# Designing a minibinder against NanQ

The target was the N-acetylneuraminate anomerase NanQ.

Target sequence: MMMGEVQSLPSAGLHPALQDALTLALAARPQEKAPGRYELQGDNIFMNVMTFNTQSPVEKKAELHEQYIDIQLLLNGEERILFGMAGTARQCEEFHHEDDYQLCSTIDNEQAIILKPGMFAVFMPGEPHKPGCVVGEPGEIKKVVVKVKADLMA

Starting binder sequence: NNLTRAERKKVLKAEYAELQKELDAIYKEKRPVRRQQRAVAKAGREQGGMSGGLSARMKVLDAENARLIAEWSVVFRRAIPVLEEIND

Computed backbone of the complex, before any changes:
Amino acid sequence: MMMGEVQSLPSAGLHPALQDALTLALAARPQEKAPGRYELQGDNIFMNVMTFNTQSPVEKKAELHEQYIDIQLLLNGEERILFGMAGTARQCEEFHHEDDYQLCSTIDNEQAIILKPGMFAVFMPGEPHKPGCVVGEPGEIKKVVVKVKADLMA
Amino acid sequence: NNLTRAERKKVLKAEYAELQKELDAIYKEKRPVRRQQRAVAKAGREQGGMSGGLSARMKVLDAENARLIAEWSVVFRRAIPVLEEIND
């Protein structure tokens, strides 16, 4: 996991391919897009634009992926994301290969970050995360999740 | 100069589509190289180390993969300003 701000892009800490993917996503103007899936480079790089109300962490399950890297960029509102190191997800359900996700009940040594507009977090395959959590009270957020096929990095 | 805004946008979308086809072709060429790299690494783990033959094979595969990454990066970075202008 790593985090940053689009105002401080480029950063010395972000892999060049992820920086390029995020830069391409920003060129697509996600702030102006309706919720939905948008291909940036076929199925290798796409983005999901989402609008929803944040929820209590206890009402949500953790998720993790195997094929794609997540770049989760907050556009509006405030968001708490709970997460852990690779291998710390527990009580996991069946993996859904078609949509590249697995839901898990808990995260050992759970950590938290708070995103403000223009901030992003990167989750590698196997890193459990629980996005869309309240900071204080439930509120509407707009975010974009850029999906980058992990094999592009290798 | 000779194109309307709508005509220019259509030209840019065609350029973007061609760059996307080129990127896809590079990725498709990369996939078998990655598969072979993983197979060589697996063989090395199973043998308790990298033999001279496995090491030489990996060196060739690493060079092929690095070339493909460089080609992909050049094409990808050309796509960014095209998409920016489409949405301008």

All structures and outcomes here were computed rather than measured, and real binding may differ.

## Hydrophobic contacts on both binder helices

Round 1 gave the binder phenylalanine in place of Leu23 and histidine in place of Leu83. Leu23, on helix 1, had rested against target Gln41, and Leu83, on helix 2, against target Leu24, Ala27 and Ala28. Were the binder to take on both swaps, the predicted result would be a large loss of binding. No reliable bound structure emerged. Polar histidine may have suited the nonpolar patch poorly, or phenylalanine may have been too bulky.

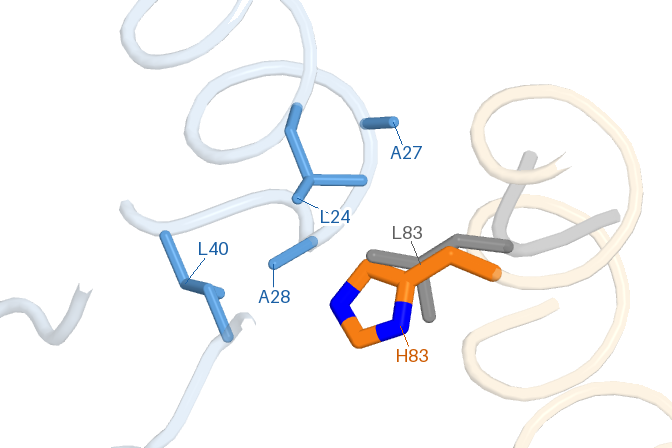
Histidine (orange) in place of binder Leu83 (gray), with target Leu24, Ala27, Ala28 and Leu40 in blue. These views use one predicted model apiece and draw its polar contacts as dashes; some don't hold up in repeat predictions, and the text doesn't count them.

Round 2 put phenylalanine in place of binder Tyr27, which had lain against target Asn44 and Leu152, and glutamate in place of binder Leu83. The pair left the design a far weaker binder in the prediction, with no dependable placement on the target. Pressing a charge into the nonpolar patch was a plausible cause, though losing the tyrosine hydroxyl could also have mattered.

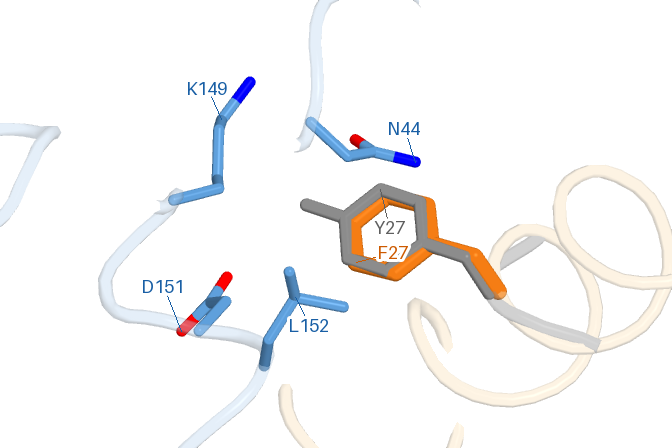
Phenylalanine in place of binder Tyr27, overlaid on the earlier pose near target Asn44 and Leu152.

## Around the target's C-terminus

Round 3 tried arginine in place of binder Lys30, which had hydrogen-bonded to the backbone of target Asp151 and Ala154. Predicted binding after the swap was about unchanged, and the starting design was retained. Arginine bonded to the backbone of target Leu152 and Ala154, while target Asp151 traded its salt bridge with binder Arg38 for a hydrogen bond with binder Tyr27. Either long, positive side chain seemed able to serve these backbone oxygens.

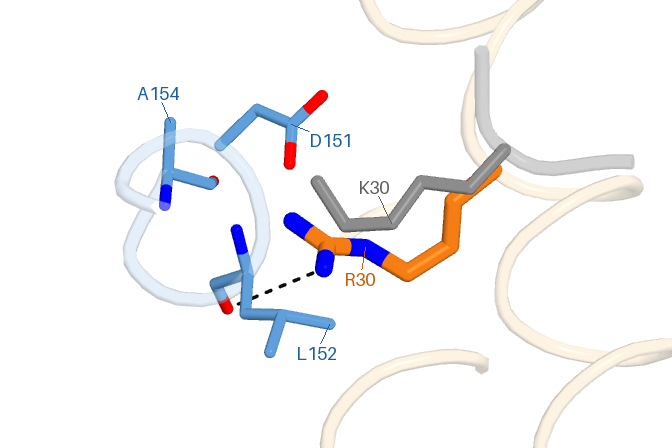
Arginine in place of binder Lys30, beside target Asp151, Leu152 and Ala154.

Round 4 combined phenylalanine in place of binder Tyr27 with histidine in place of binder Phe76, whose ring had sat among target Asp20, Ala21, Leu24 and Ile45. For this variant, the modelled interface bound far worse, and its geometry was uncertain. A polar ring probably fitted that largely hydrophobic site badly, but the two swaps could not be judged separately.

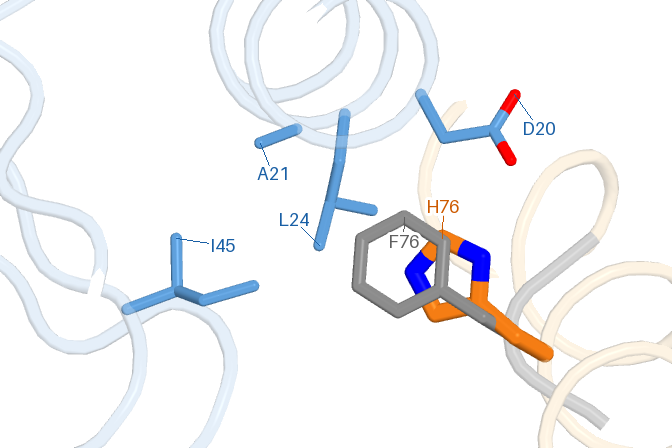
Histidine in place of binder Phe76, overlaid on the earlier pose among target Asp20, Ala21, Leu24 and Ile45.

Round 5 introduced arginine in place of binder Tyr27 and leucine in place of binder Asn65, a hydrogen-bond partner of the target's Ala154 backbone. The variant was expected to show much weaker binding than the best design so far. Arginine kept the tyrosine's neighbours, adding a hydrogen bond to target Asn44 and a salt bridge to target Asp151. However, binder Lys30 and Arg38 lost their bonds to that aspartate, and leucine found no lasting partner. The new bonds apparently did not repay the disruption of the existing polar network.

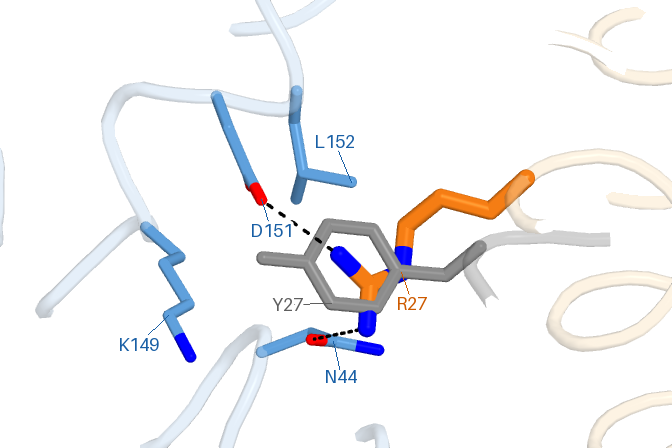
Arginine in place of binder Tyr27, with target Asn44, Lys149, Asp151 and Leu152.

## Along binder helix 2

Round 6 gave the binder lysine in place of Arg77 and glutamate in place of Asp88. The old residues had formed salt bridges with target Asp20 and Arg29, respectively. The swaps were roughly neutral for predicted affinity and were not kept. Lysine preserved the first bridge, while glutamate only grazed target Arg29, suggesting that the bridge at the binder's tip contributed little.

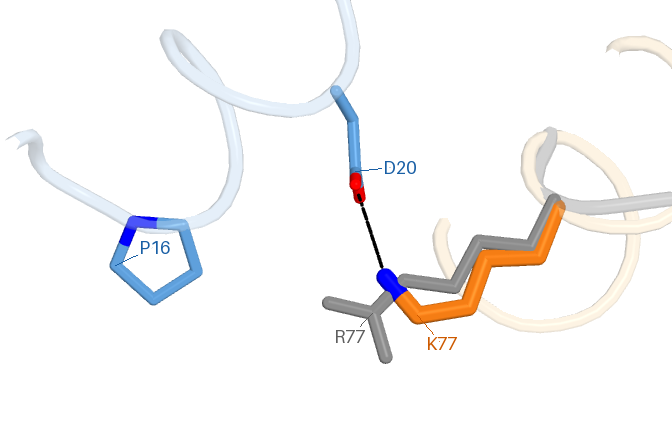
Lysine in place of binder Arg77, near target Pro16 and Asp20.

Round 7 put lysine in place of binder Ile69, which had just brushed target Ala154, and isoleucine in place of binder Glu84, which had leaned on target Ala27. Were the binder to adopt both, the computed result would be an improvement in binding, so this became the best design so far. Lysine hydrogen-bonded to the backbone of target Met153 and lay against Ala154, while isoleucine kept the contact with target Ala27. Binder Arg34 and Trp72 also gained contacts with target Asp151 and Gln41, respectively. The added bond, a more hydrophobic neighbour for the alanine, or both could have explained the gain.

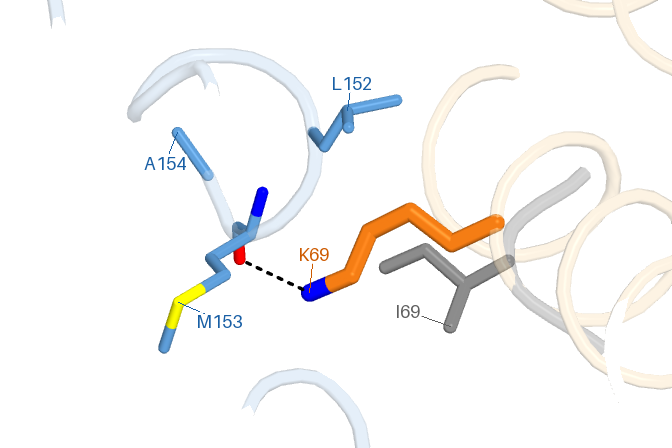
Lysine in place of binder Ile69, beside target Leu152, Met153 and Ala154.

Round 8 tested phenylalanine in place of binder Trp72, which had touched target Gln41, Ile45 and Leu152. The swap left the design a stronger predicted binder and was carried forward with the previous pair. Phenylalanine stayed against target Gln41 and Leu152 but no longer reached Ile45. The contacts did not explain the gain; perhaps the smaller ring fitted with less strain.

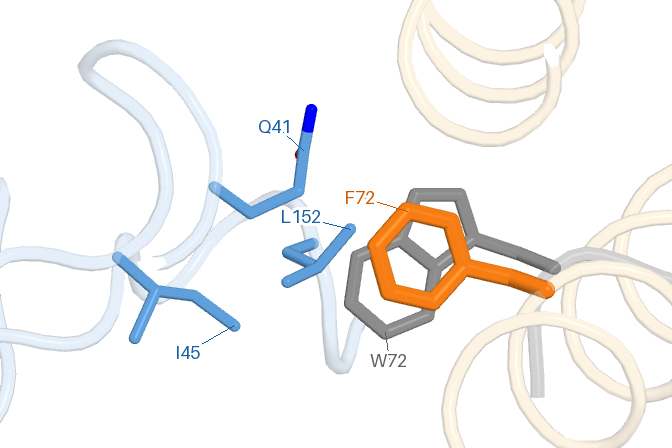
Phenylalanine in place of binder Trp72, with target Gln41, Ile45 and Leu152.

Round 9 placed leucine in place of the binder's new Phe72 and phenylalanine in place of its Leu83, on the target's Leu24, Ala27 and Ala28 patch. Predicted binding after these swaps was sharply reduced, and the complex could not be modelled with confidence. Position 72 may have needed an aromatic ring, or position 83 may have lacked room for one.

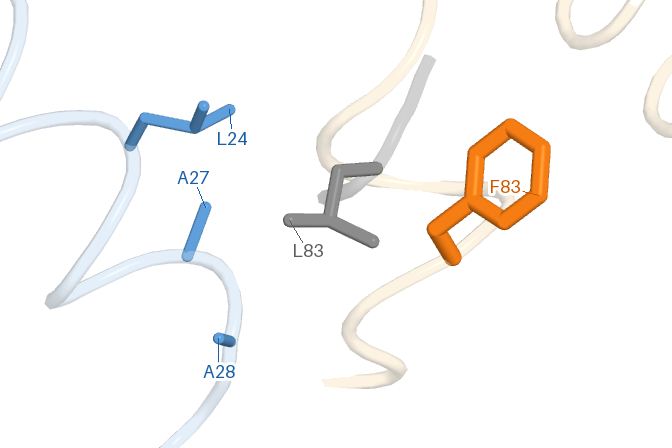
Phenylalanine in place of binder Leu83, overlaid on the earlier pose by target Leu24, Ala27 and Ala28.

## Around target Leu24 and the interface edges

Round 10 tried isoleucine in place of binder Tyr16. This helix 1 residue had originally hydrogen-bonded to the backbone of target Leu40, but by now only skimmed target Leu24 and Leu40. For this variant, the computed interface bound far worse, with no trustworthy binding mode. Such light contacts did not account for the loss, though the β-branched isoleucine might have unsettled the helix or its packing.

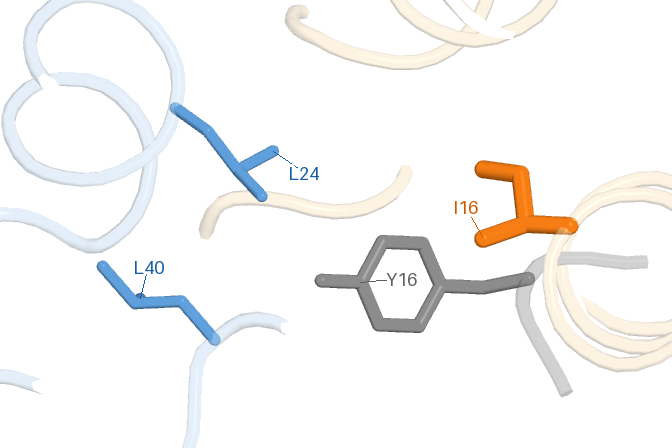
Isoleucine in place of binder Tyr16, overlaid on the earlier pose near target Leu24 and Leu40.

Round 11 paired leucine in place of binder Asp24, which had scarcely reached target Gln41, with methionine in place of binder Ile80, which had sat on target Thr23 and Leu24. The variant was predicted to show far weaker binding than the best design so far, and its position was unresolved. Flexible methionine may have packed less snugly, or the aspartate may have mattered beyond its direct contact.

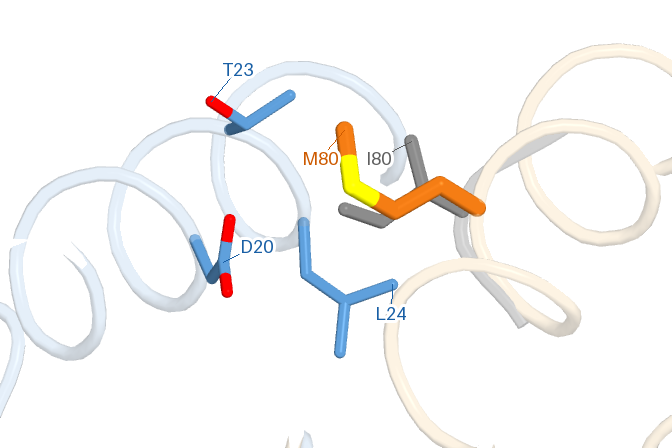
Methionine in place of binder Ile80, overlaid on the earlier pose with target Asp20, Thr23 and Leu24.

Round 12 gave the binder leucine in place of Tyr27 and phenylalanine in place of Asn87. The tyrosine had covered target Asn44 and Leu152; the asparagine had bonded to the target's Ala27 backbone and touched its Arg29. The swaps greatly reduced predicted affinity and yielded no convincing complex. Phenylalanine's side chain could not supply that hydrogen bond and leucine lacked the tyrosine's broad ring, so either might have been responsible.

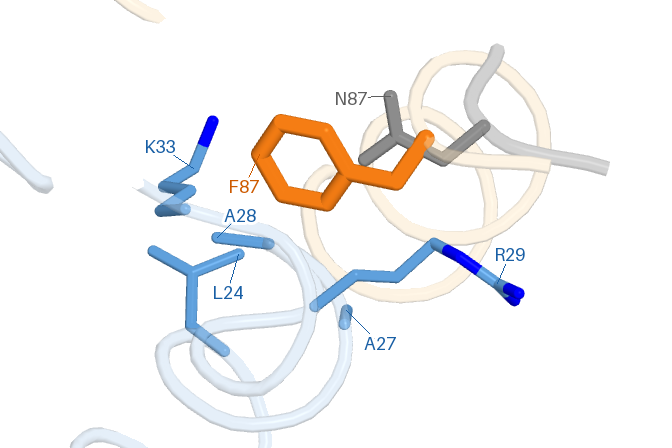
Phenylalanine in place of binder Asn87, overlaid on the earlier pose beside target Ala27, Ala28 and Arg29.

Round 13 put leucine in place of binder Tyr16, at the fringe of target Leu24 and Leu40. Were the binder to take this on, the expected result would be a large loss of binding. No clear bound arrangement emerged. Since leucine suits helices, branching alone could not explain both losses here, which pointed instead to the tyrosine's ring or hydroxyl.

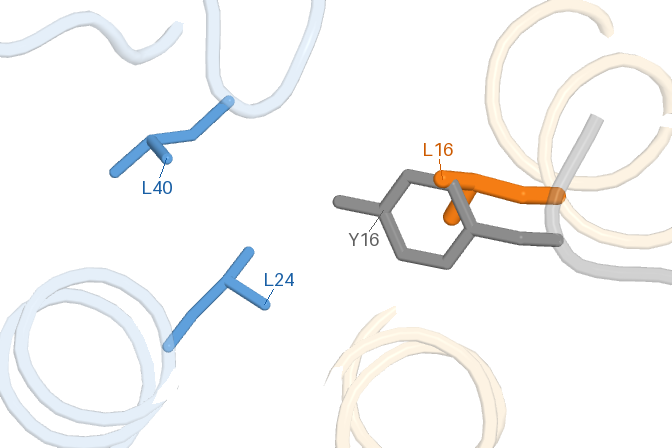
Leucine in place of binder Tyr16, near target Leu24 and Leu40.

Round 14 combined glycine in place of binder Phe76, the ring by target Ala21, Leu24 and Ile45, with tyrosine in place of binder Asn87, the partner of target Ala27. These left the design a much weaker predicted binder that could not be reliably positioned. Glycine probably emptied a hydrophobic site and loosened the helix, although losing the asparagine's hydrogen bond may have contributed.

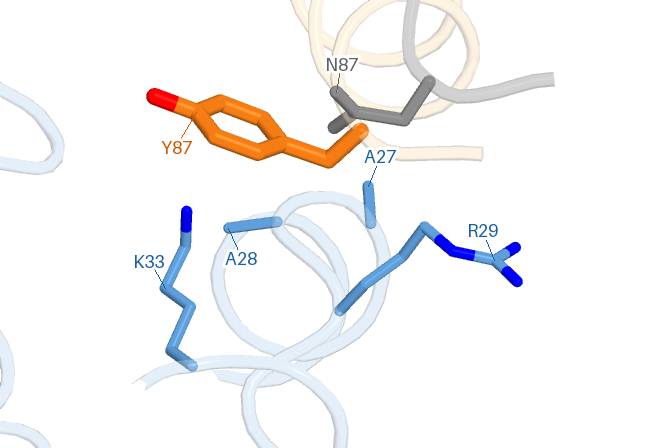
Tyrosine in place of binder Asn87, overlaid on the earlier pose near target Ala27, Arg29 and Lys33.

Round 15 tested tyrosine in place of binder Lys69, which had hydrogen-bonded to the backbone of target Met153. Computed binding after the swap was greatly reduced. Tyrosine lay against target His15 and Ala17 instead, and binder Tyr16 regained its bond to target Leu40. Losing the lysine's bond likely hurt, but the original isoleucine had lacked it too, so the bulky ring may have carried its own cost.

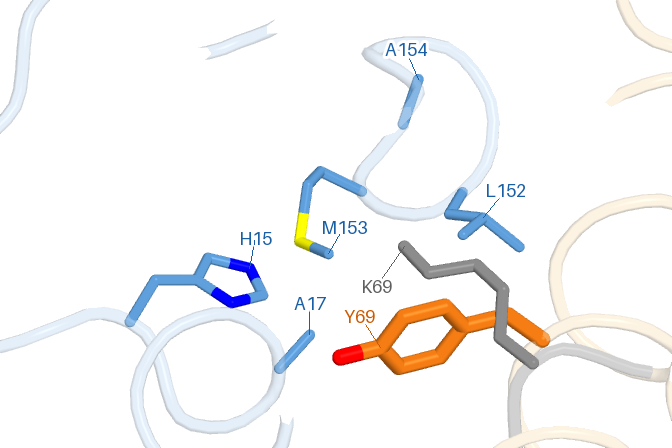
Tyrosine in place of binder Lys69, with target His15, Ala17 and Met153.

## The whole interface

The best design overall came from round 8 and was predicted to bind far better than the start, in a confidently modelled complex. It carried lysine in place of Ile69, phenylalanine in place of Trp72 and isoleucine in place of Glu84.

Final binder sequence: NNLTRAERKKVLKAEYAELQKELDAIYKEKRPVRRQQRAVAKAGREQGGMSGGLSARMKVLDAENARLKAEFSVVFRRAIPVLIEIND

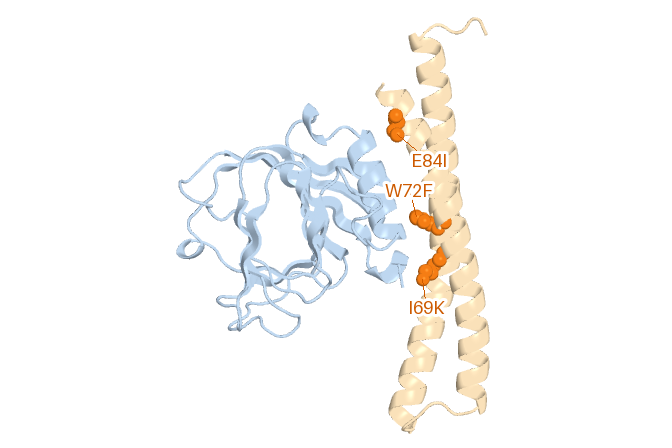
The final complex, with the target pale blue, the binder pale orange and the side chains changed from the start as orange spheres.

The predictions favored a hydrophobic stripe on binder helix 2. Phe76, Ile80, Leu83 and Ile84 covered the target helix from Asp20 to Ala28, and phenylalanine outdid tryptophan at binder position 72. On helix 1, binder Leu23 met target Gln41 and binder Tyr27 met target Asn44 and Leu152, while binder Tyr16 was worth keeping despite its light contact.

They also favored hydrogen-bond donors facing the target's backbone: binder Lys30, Asn65 and Lys69 at the target's C-terminus, binder Gln20 at target Leu40, and binder Asn87 at target Ala27. Positive side chains at binder positions 34 and 38 paired with target Asp151, and another at 77 with target Asp20. Lysine and arginine appeared interchangeable at 30 and 77.

The clearest things to avoid in the binder were leucine or isoleucine at 16 and tyrosine at 69. Polar or aromatic residues at 83, histidine or glycine at 76, aromatics at 87 and replacements for Tyr27 also fared badly in the predictions, but were only tested alongside a second swap.